# Designing a minibinder against a bacterial DUF4911 protein

The target was a bacterial DUF4911 domain-containing protein.

Target sequence: MYYSETIQKIYRMDRHKIHLLRFILEGYDGMAMARTLDPKKGRVIIHIAPGCEDDIEMLIKDLSKEIMIAQES

Starting minibinder: SSRRSSLLYMLAERVKRLVEKYGEYYKDPKAKKFLELILSFVEEIAKKKKEISARNLFRILVLAESTEDKEVFLKKVREILSQ

Predicted structure:
């Protein structure tokens, strides 16, 4: 099954900013994509391509200086 | 060197492709305006080879959602980048 080759991390963030996170991640072509798990609670899953974990972690850490976003799992 | 790892250059090229690829943004006037503002930022500011953090890019995206006038938007963008 090819669908499980990404690394998946769940985040909580400001629900009104999820679309901006998705927009930013689309700019990083092929590294990650975000999908909304619970739009009312601001829960999103980020699917990360193998080898891109550190880059995505640094991106989220930088964003956390501006918005509330924290890894849930 | 300014060329090899500038987040701004990576995002500028991706924003251009997203605008071209996601024509569905043009079905919603708000999304269209947002993309036009972001493209104006990319064209005016990014071509000067200024580096921008993901943090500041996020602030500019938020600003683009709340600002309708291009001149006002770009003035505020310059304030963000001059900090």
């Amino acid at each position: 099954m090819y669908y499980s080759e990404t690394i998946q991390k769940i985040y909580r963030m400001d629900r009104h900013k999820i679309h901006l996170l998705r927009f930013i991640l689309e700019g990083y072509d092929g590294m990650a994509m975000a999908r909304t798990l619970d739009p009312k609670k601001g829960r999103v899953i980020i699917h990360i391509a193998p080898g891109c974990e550190d880059d995505i972690e640094m991106l989220i850490k930088d964003l956390s200086k501006e918005i509330m976003i924290a890894q849930e799992s | 060197s300014s060329r090899r790892s500038s987040l701004l250059y990576m995002l500028a090229e991706r924003v251009k492709r997203l605008v071209e690829k996601y024509g569905e943004y043009y079905k919603d006037p708000k999304a269209k305006k947002f993309l036009e503002l972001i493209l104006s930022f990319v064209e005016e500011i990014a071509k000067k080879k200024k580096e921008i953090s993901a943090r500041n890019l996020f602030r500019i995206l938020v600003l683009a959602e709340s600002t309708e006038d291009k001149e006002v938007f770009l003035k505020k963008v310059r304030e963000i980048l001059s900090q």

All structures and outcomes described here are computed predictions, plausible but untested by experiment.

## The binder's fourth helix and the acidic patch

Trial 1 made the swaps A54I/R55F in the binder's fourth helix. Both original residues lay against target D62 and made backbone hydrogen bonds to it, and R55 also touched target K65 and formed a salt bridge with target E66. The variant was a poorer predicted binder than the start. It could not be placed reliably on the target, so its contacts were unknown, but phenylalanine cannot pair with a carboxylate, and isoleucine may have crowded a close approach.

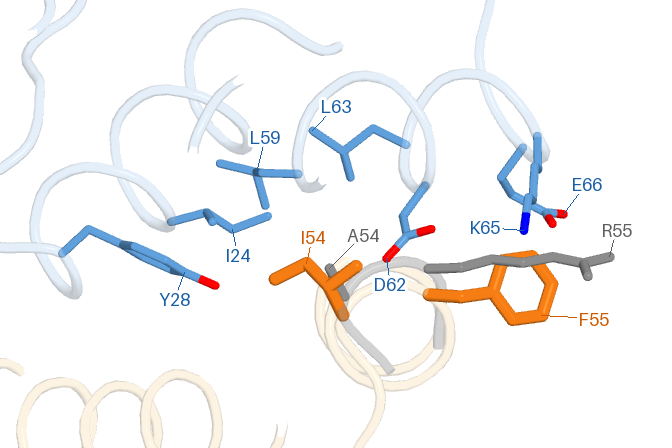
Binder swaps A54I/R55F near target D62, K65 and E66, with old side chains in gray, new ones in orange and target residues in blue. Only one of the repeated predictions is pictured each time, with dashes for its possible hydrogen bonds; a bond that most other predictions lack is treated as absent in the text.

Trial 2, again from the start, combined L7D/R14S/Y25Q/R55Y. Binder L7 and Y25 had no steady partners, R14 rested on target G27 and D29, and R55 paired with target E66. The set was predicted to destabilize the complex. No dependable binding mode emerged. Removing two arginines and adding an aspartate probably suited this acidic surface poorly.

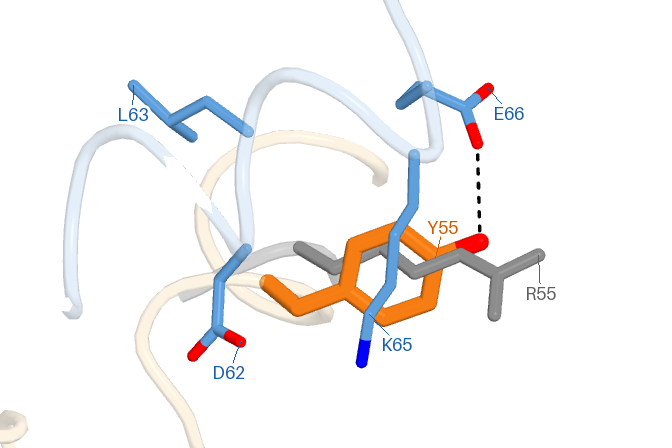
Binder swap R55Y beside target D62, L63, K65 and E66.

Trial 3 tried L35I/R59Q. Binder L35, in the third helix, only grazed target F23, while R59, a turn beyond R55, also formed a salt bridge with target E66. The result was a predicted loss, with the binder's position uncertain. Glutamine can hydrogen-bond but carries no charge, so the missing ion pair was a plausible cause, though L35I may have contributed.

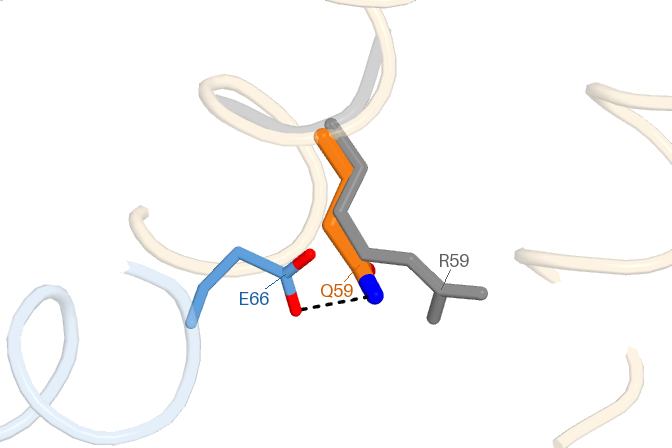
Binder swap R59Q beside target E66.

## Around target H19, L20 and I24

Trial 4 introduced L7Y/F58L/L61V/E65L. Apart from L7, these residues ran along the binder's fourth helix: F58 sat among target K17, L20, I24, L63 and I67, L61 covered target L20, F23 and I24, and E65 touched target L20 and hydrogen-bonded to target H19. This was a much poorer predicted binder, without a trustworthy placement. The smaller side chains at 58 and 61 probably left the hydrophobic surface underfilled, and leucine at 65 could not keep the hydrogen bond.

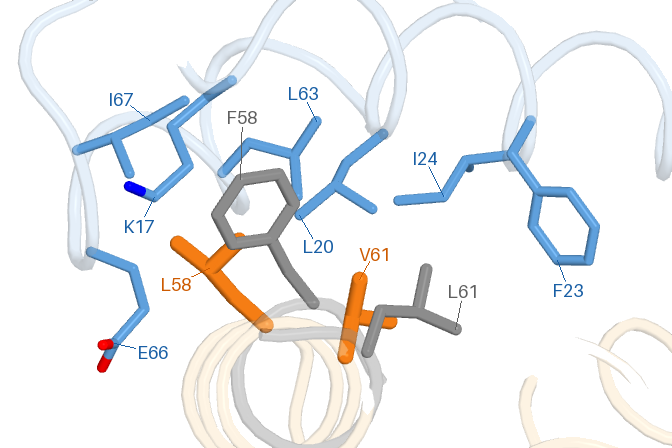
Binder swaps F58L/L61V among target L20, F23, I24, L63 and I67.

Trial 5 made F34L/E65K, changing a third-helix ring that touched target L20 and the glutamate that bonded to target H19. A large predicted loss followed, and the model settled on no clear arrangement. Lysine cannot accept a hydrogen bond from histidine as glutamate can, which may have mattered, although the effect of losing the ring could not be separated out.

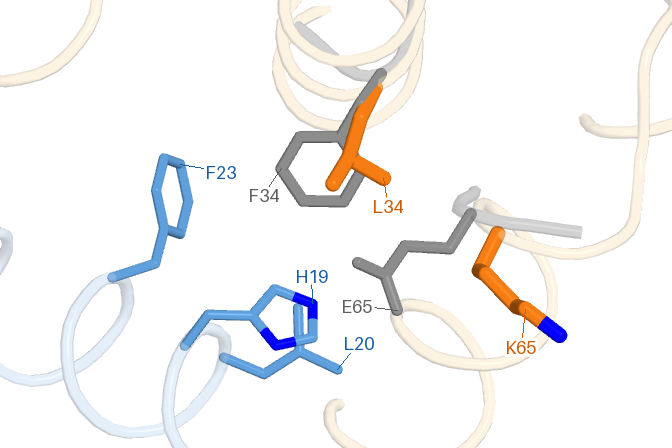
Binder swaps F34L/E65K near target H19, L20 and F23.

Trial 6 brought together L7Y/Y22E/F58D/E65K. In the binder, L7 had no regular partner, Y22 leaned on target E26, F58 occupied the hydrophobic patch, and E65 held target H19. These swaps were predicted to destabilize the complex greatly. No new contacts could be trusted, but the chemistry suggested several problems: a carboxylate among hydrocarbons, another beside target E26, and loss of the histidine's partner.

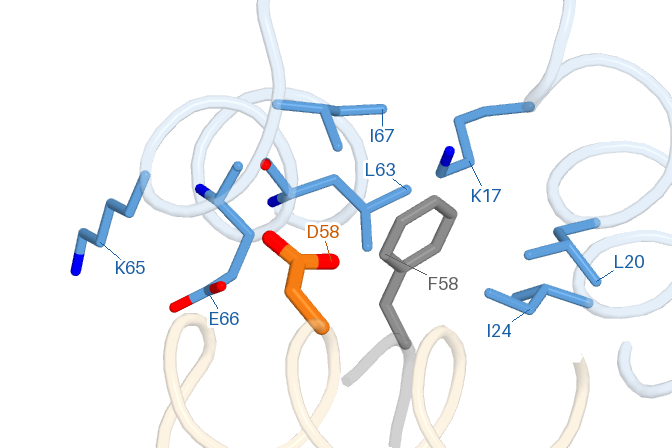
Binder swap F58D among target K17, L20, I24, L63 and I67.

Trial 7 tested L7F/F58D, altering the unengaged first-helix leucine and the ring nestled against target L20, I24, L63 and I67. It too was a far poorer predicted binder, with no well-defined complex. Binder E65 was intact this time, and the cost of burying aspartate where phenylalanine had been was the likeliest explanation, though L7F was not ruled out.

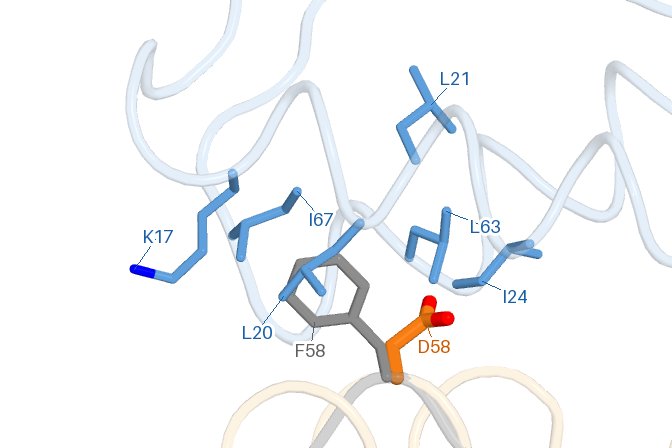
Binder swap F58D with target K17, L20, L21, I24, L63 and I67.

## The flanks, from target F23 to D62

Trial 8 made M10I/R14I/F34I/A54L. Binder M10 had no lasting contact, R14 lay on target G27 and D29, F34 on target L20, and A54 on target D62. The outcome was a predicted loss, leaving the start as the running best. With the binder's placement unresolved, no one swap could be blamed, but aliphatic side chains at 14 and 54 may have been poor neighbors for the target's aspartates.

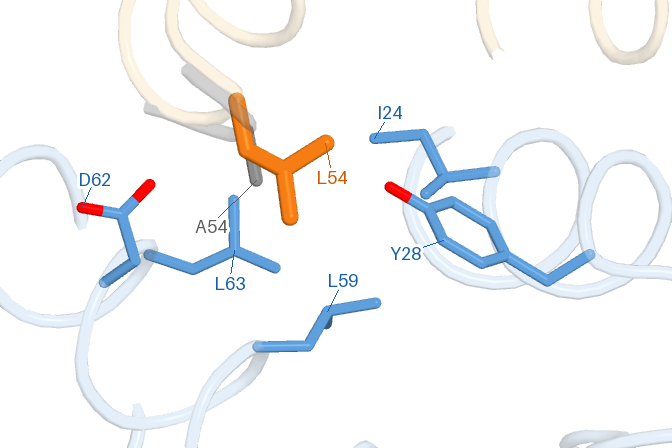
Binder swap A54L near target I24, Y28, L59, D62 and L63.

Trial 9 tried Y22V/E36K. Binder Y22, in the second helix, rested against target E26, while E36, in the third, had no steady partner. The variant was a better predicted binder and became the running best. V22 now met target F23, and elsewhere binder M10 reached target G27 and binder L57 reached target I24. Valine against an aromatic ring plausibly allowed a snugger hydrophobic fit. Binder K36 made no steady contact, although its charge might have helped at a distance.

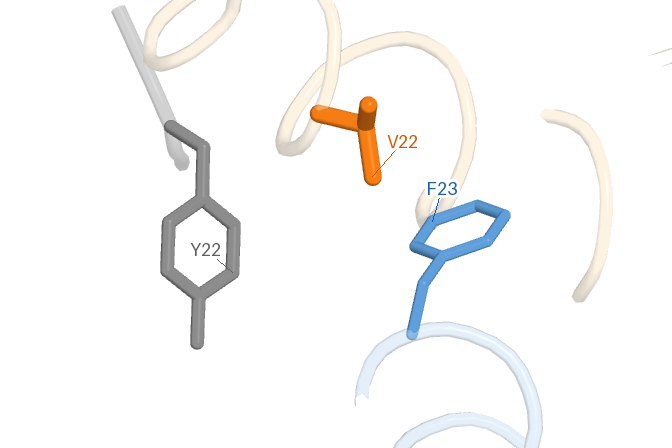
Binder swap Y22V beside target F23.

Trial 10 added S5A/V19A to that design. Binder S5 only brushed target M58, and V19 was similarly marginal against target F23. The pair was predicted to destabilize the complex and was dropped. Neither alanine held a contact, binder M10 lost target G27 and Y28, and binder R59 lost its salt bridge to target E66. These distant changes suggested that one or both original residues helped position other parts of the binder.

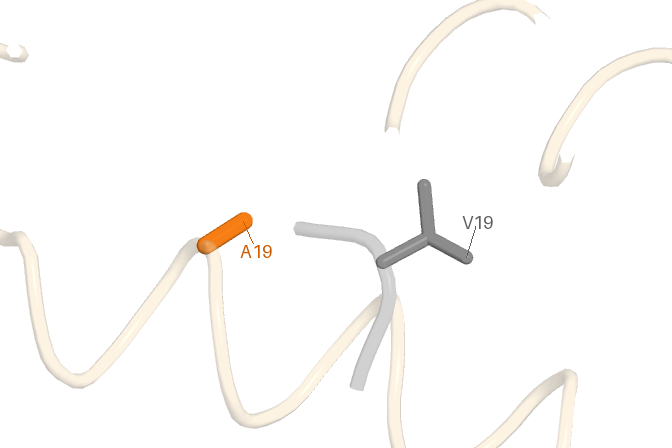
Binder swap V19A, with no target residue near enough to be drawn.

Trial 11 made L7I/V62S. In the running best, binder L7 now had a backbone hydrogen bond to target Y28 and touched target D55, while binder V62 lay against target K17. This brought a predicted gain, and both swaps were carried forward. I7 kept the hydrogen bond and nestled against target Y28, M31, D55 and M58, whereas S62 only skimmed target K17 and L20. Isoleucine's branching probably fitted this tyrosine and methionine surface better, though the swap was never tested alone.

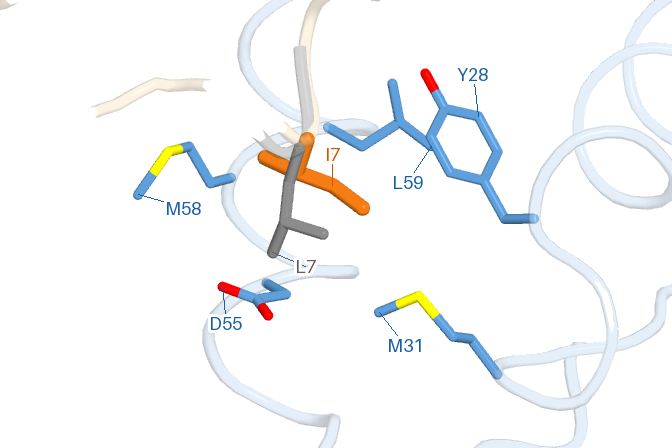
Binder swap L7I among target Y28, M31, D55, M58 and L59.

## The binder's helices over target F23 and G27

Trial 12 introduced K30Q/I38L, at two third-helix positions with no steady target contact. The predicted loss was large. Binder L38 now touched target F23, and the binder shifted, bringing its L11 and R14 onto the same ring and pairing R14 with target E26. Meanwhile binder I7 lost its hydrogen bond to target Y28 and its packing against target M31 and D55. The new contacts apparently did not repay those given up.

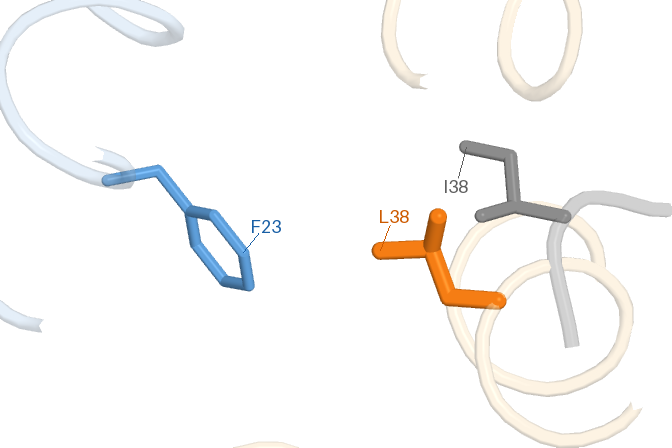
Binder swap I38L beside target F23.

Trial 13 changed the fourth helix with A54H/R59Q/L61F/E65K. Binder A54 by then lightly touched target I24, Y28, L59 and L63, R59 paired with target E66, L61 lay on target L20, and E65 bonded to target H19. The variant was a much poorer predicted binder and had no reliable orientation. Removing the salt bridge and the hydrogen bond together was a likely cause, consistent with trials 3 and 5, and histidine may have been too big for position 54.

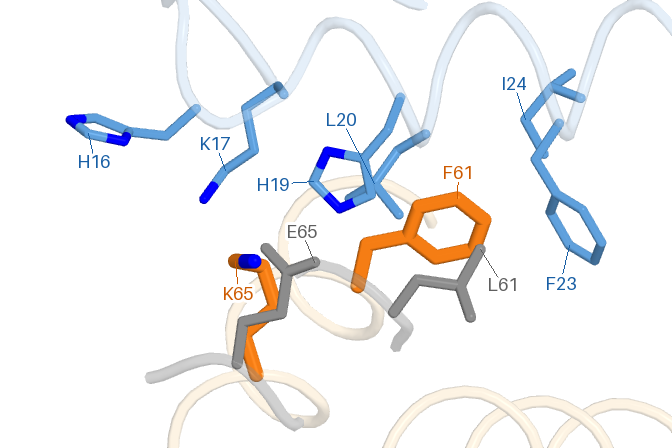
Binder swaps L61F/E65K near target H19, L20, F23 and I24.

Trial 14 tested R14M/E68K. Binder R14 lay over target G27 and hydrogen-bonded to its backbone, while binder E68, in a loop, had no regular partner. The swaps were predicted to destabilize the complex severely. M14 still touched the glycine but made no hydrogen bond. The binder moved, its A54 and R55 regaining backbone hydrogen bonds to target D62 as I7 lost its bond to target Y28 and its contacts with target M31 and D55. The arginine's hydrogen bond may have been holding the binder in register.

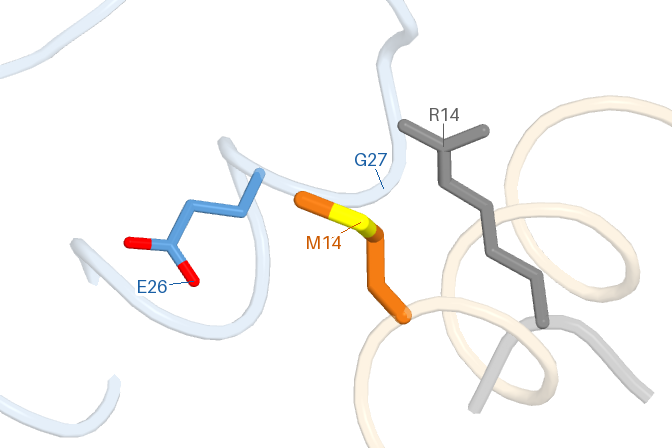
Binder swap R14M beside target E26 and G27.

Trial 15 made R14M/L61F, replacing the same arginine at target G27 and the leucine on target L20. Again there was a large predicted loss. M14 touched target I24 and G27, F61 met target F23, and the binder slid in a similar way, pulling I7 off target Y28 and M31. Seeing this with two different companion swaps pointed to R14M as the probable cause.

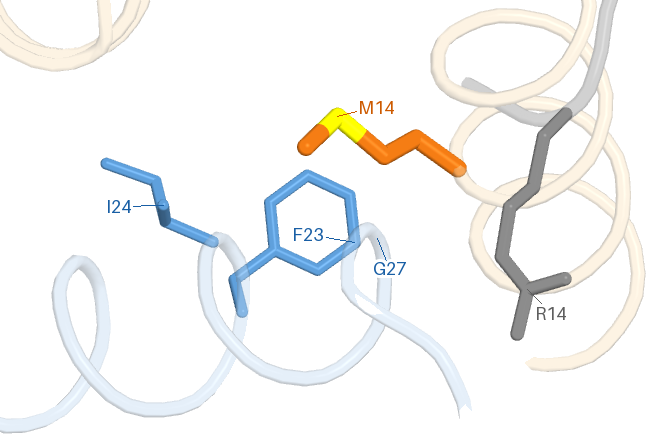
Binder swap R14M near target F23, I24 and G27.

Trial 16 combined A54L/R55F/L61M/E65Q. Binder A54 sat at the edge of target I24, Y28, L59 and L63, R55 now formed its salt bridge with target D62, L61 touched target L20, and E65 held target H19. This gave a far poorer predicted binder whose contacts could not be determined. As in trial 1, extra bulk at 54 and lost charge at 55 were plausible culprits, though the other swaps may have added to the damage.

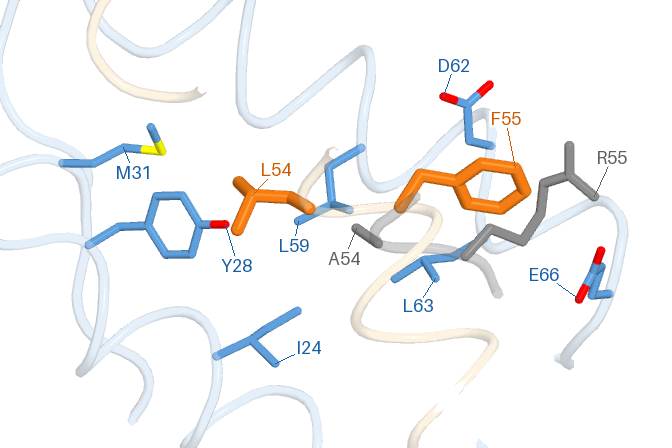
Binder swaps A54L/R55F near target Y28, L59, D62, L63 and E66.

Trial 17 made S5N/A31T/E51V/L61F. Of these binder residues, only L61 had a steady contact, with target L20. The set was predicted to stabilize the complex and was kept. F61 lay against target F23 and I24, binder Y26 gained target F23, and binder F58 gained target I24, while the other three new residues held no contacts. An aromatic cluster around target F23 was a reasonable explanation, but L61F was not isolated. It had also appeared in trials 13 and 15, so any benefit presumably depended on keeping the polar contacts removed there.

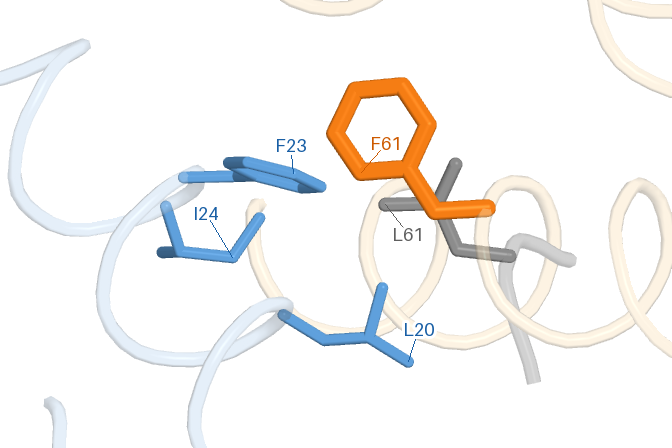
Binder swap L61F beside target L20, F23 and I24.

## The whole interface

The best design overall came from trial 17 and carried S5N/L7I/Y22V/A31T/E36K/E51V/L61F/V62S. It was a far better predicted binder than the start, with a confidently modelled interface.

Final sequence: SSRRNSILYMLAERVKRLVEKVGEYYKDPKTKKFLKLILSFVEEIAKKKKVISARNLFRIFSLAESTEDKEVFLKKVREILSQ

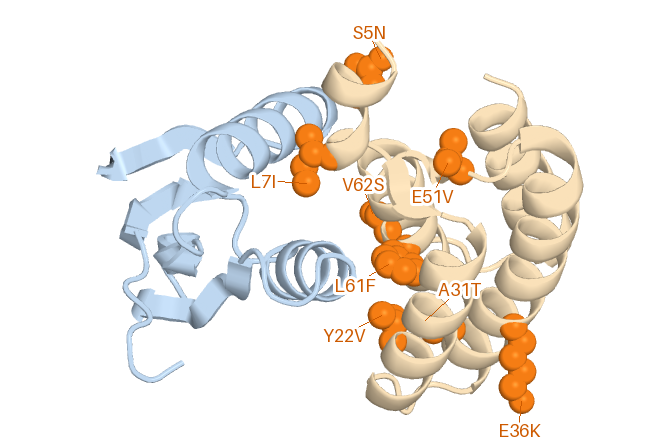
The whole final complex, with the target in pale blue, the binder in pale orange and side chains that differ from the start as orange spheres.

The predictions favor a hydrophobic center: phenylalanine at binder position 58 against target L20, I24, L63 and I67, and binder F61 and V22, alongside L18, Y25 and Y26, around target F23. On the flank, they favor isoleucine at binder position 7 against target Y28, M31 and M58.

Around that center they favor specific polar partners: arginine at binder position 14 for the backbone of target G27, arginines at 55 and 59 for target D62 and E66, and glutamate at 65 for target H19. Because the swaps always came in groups, these preferences remain inferences. The predictions argue against a smaller or charged residue at binder position 58, bulk at 54, removal of those polar partners, and new contacts that come at the price of dislodging binder I7.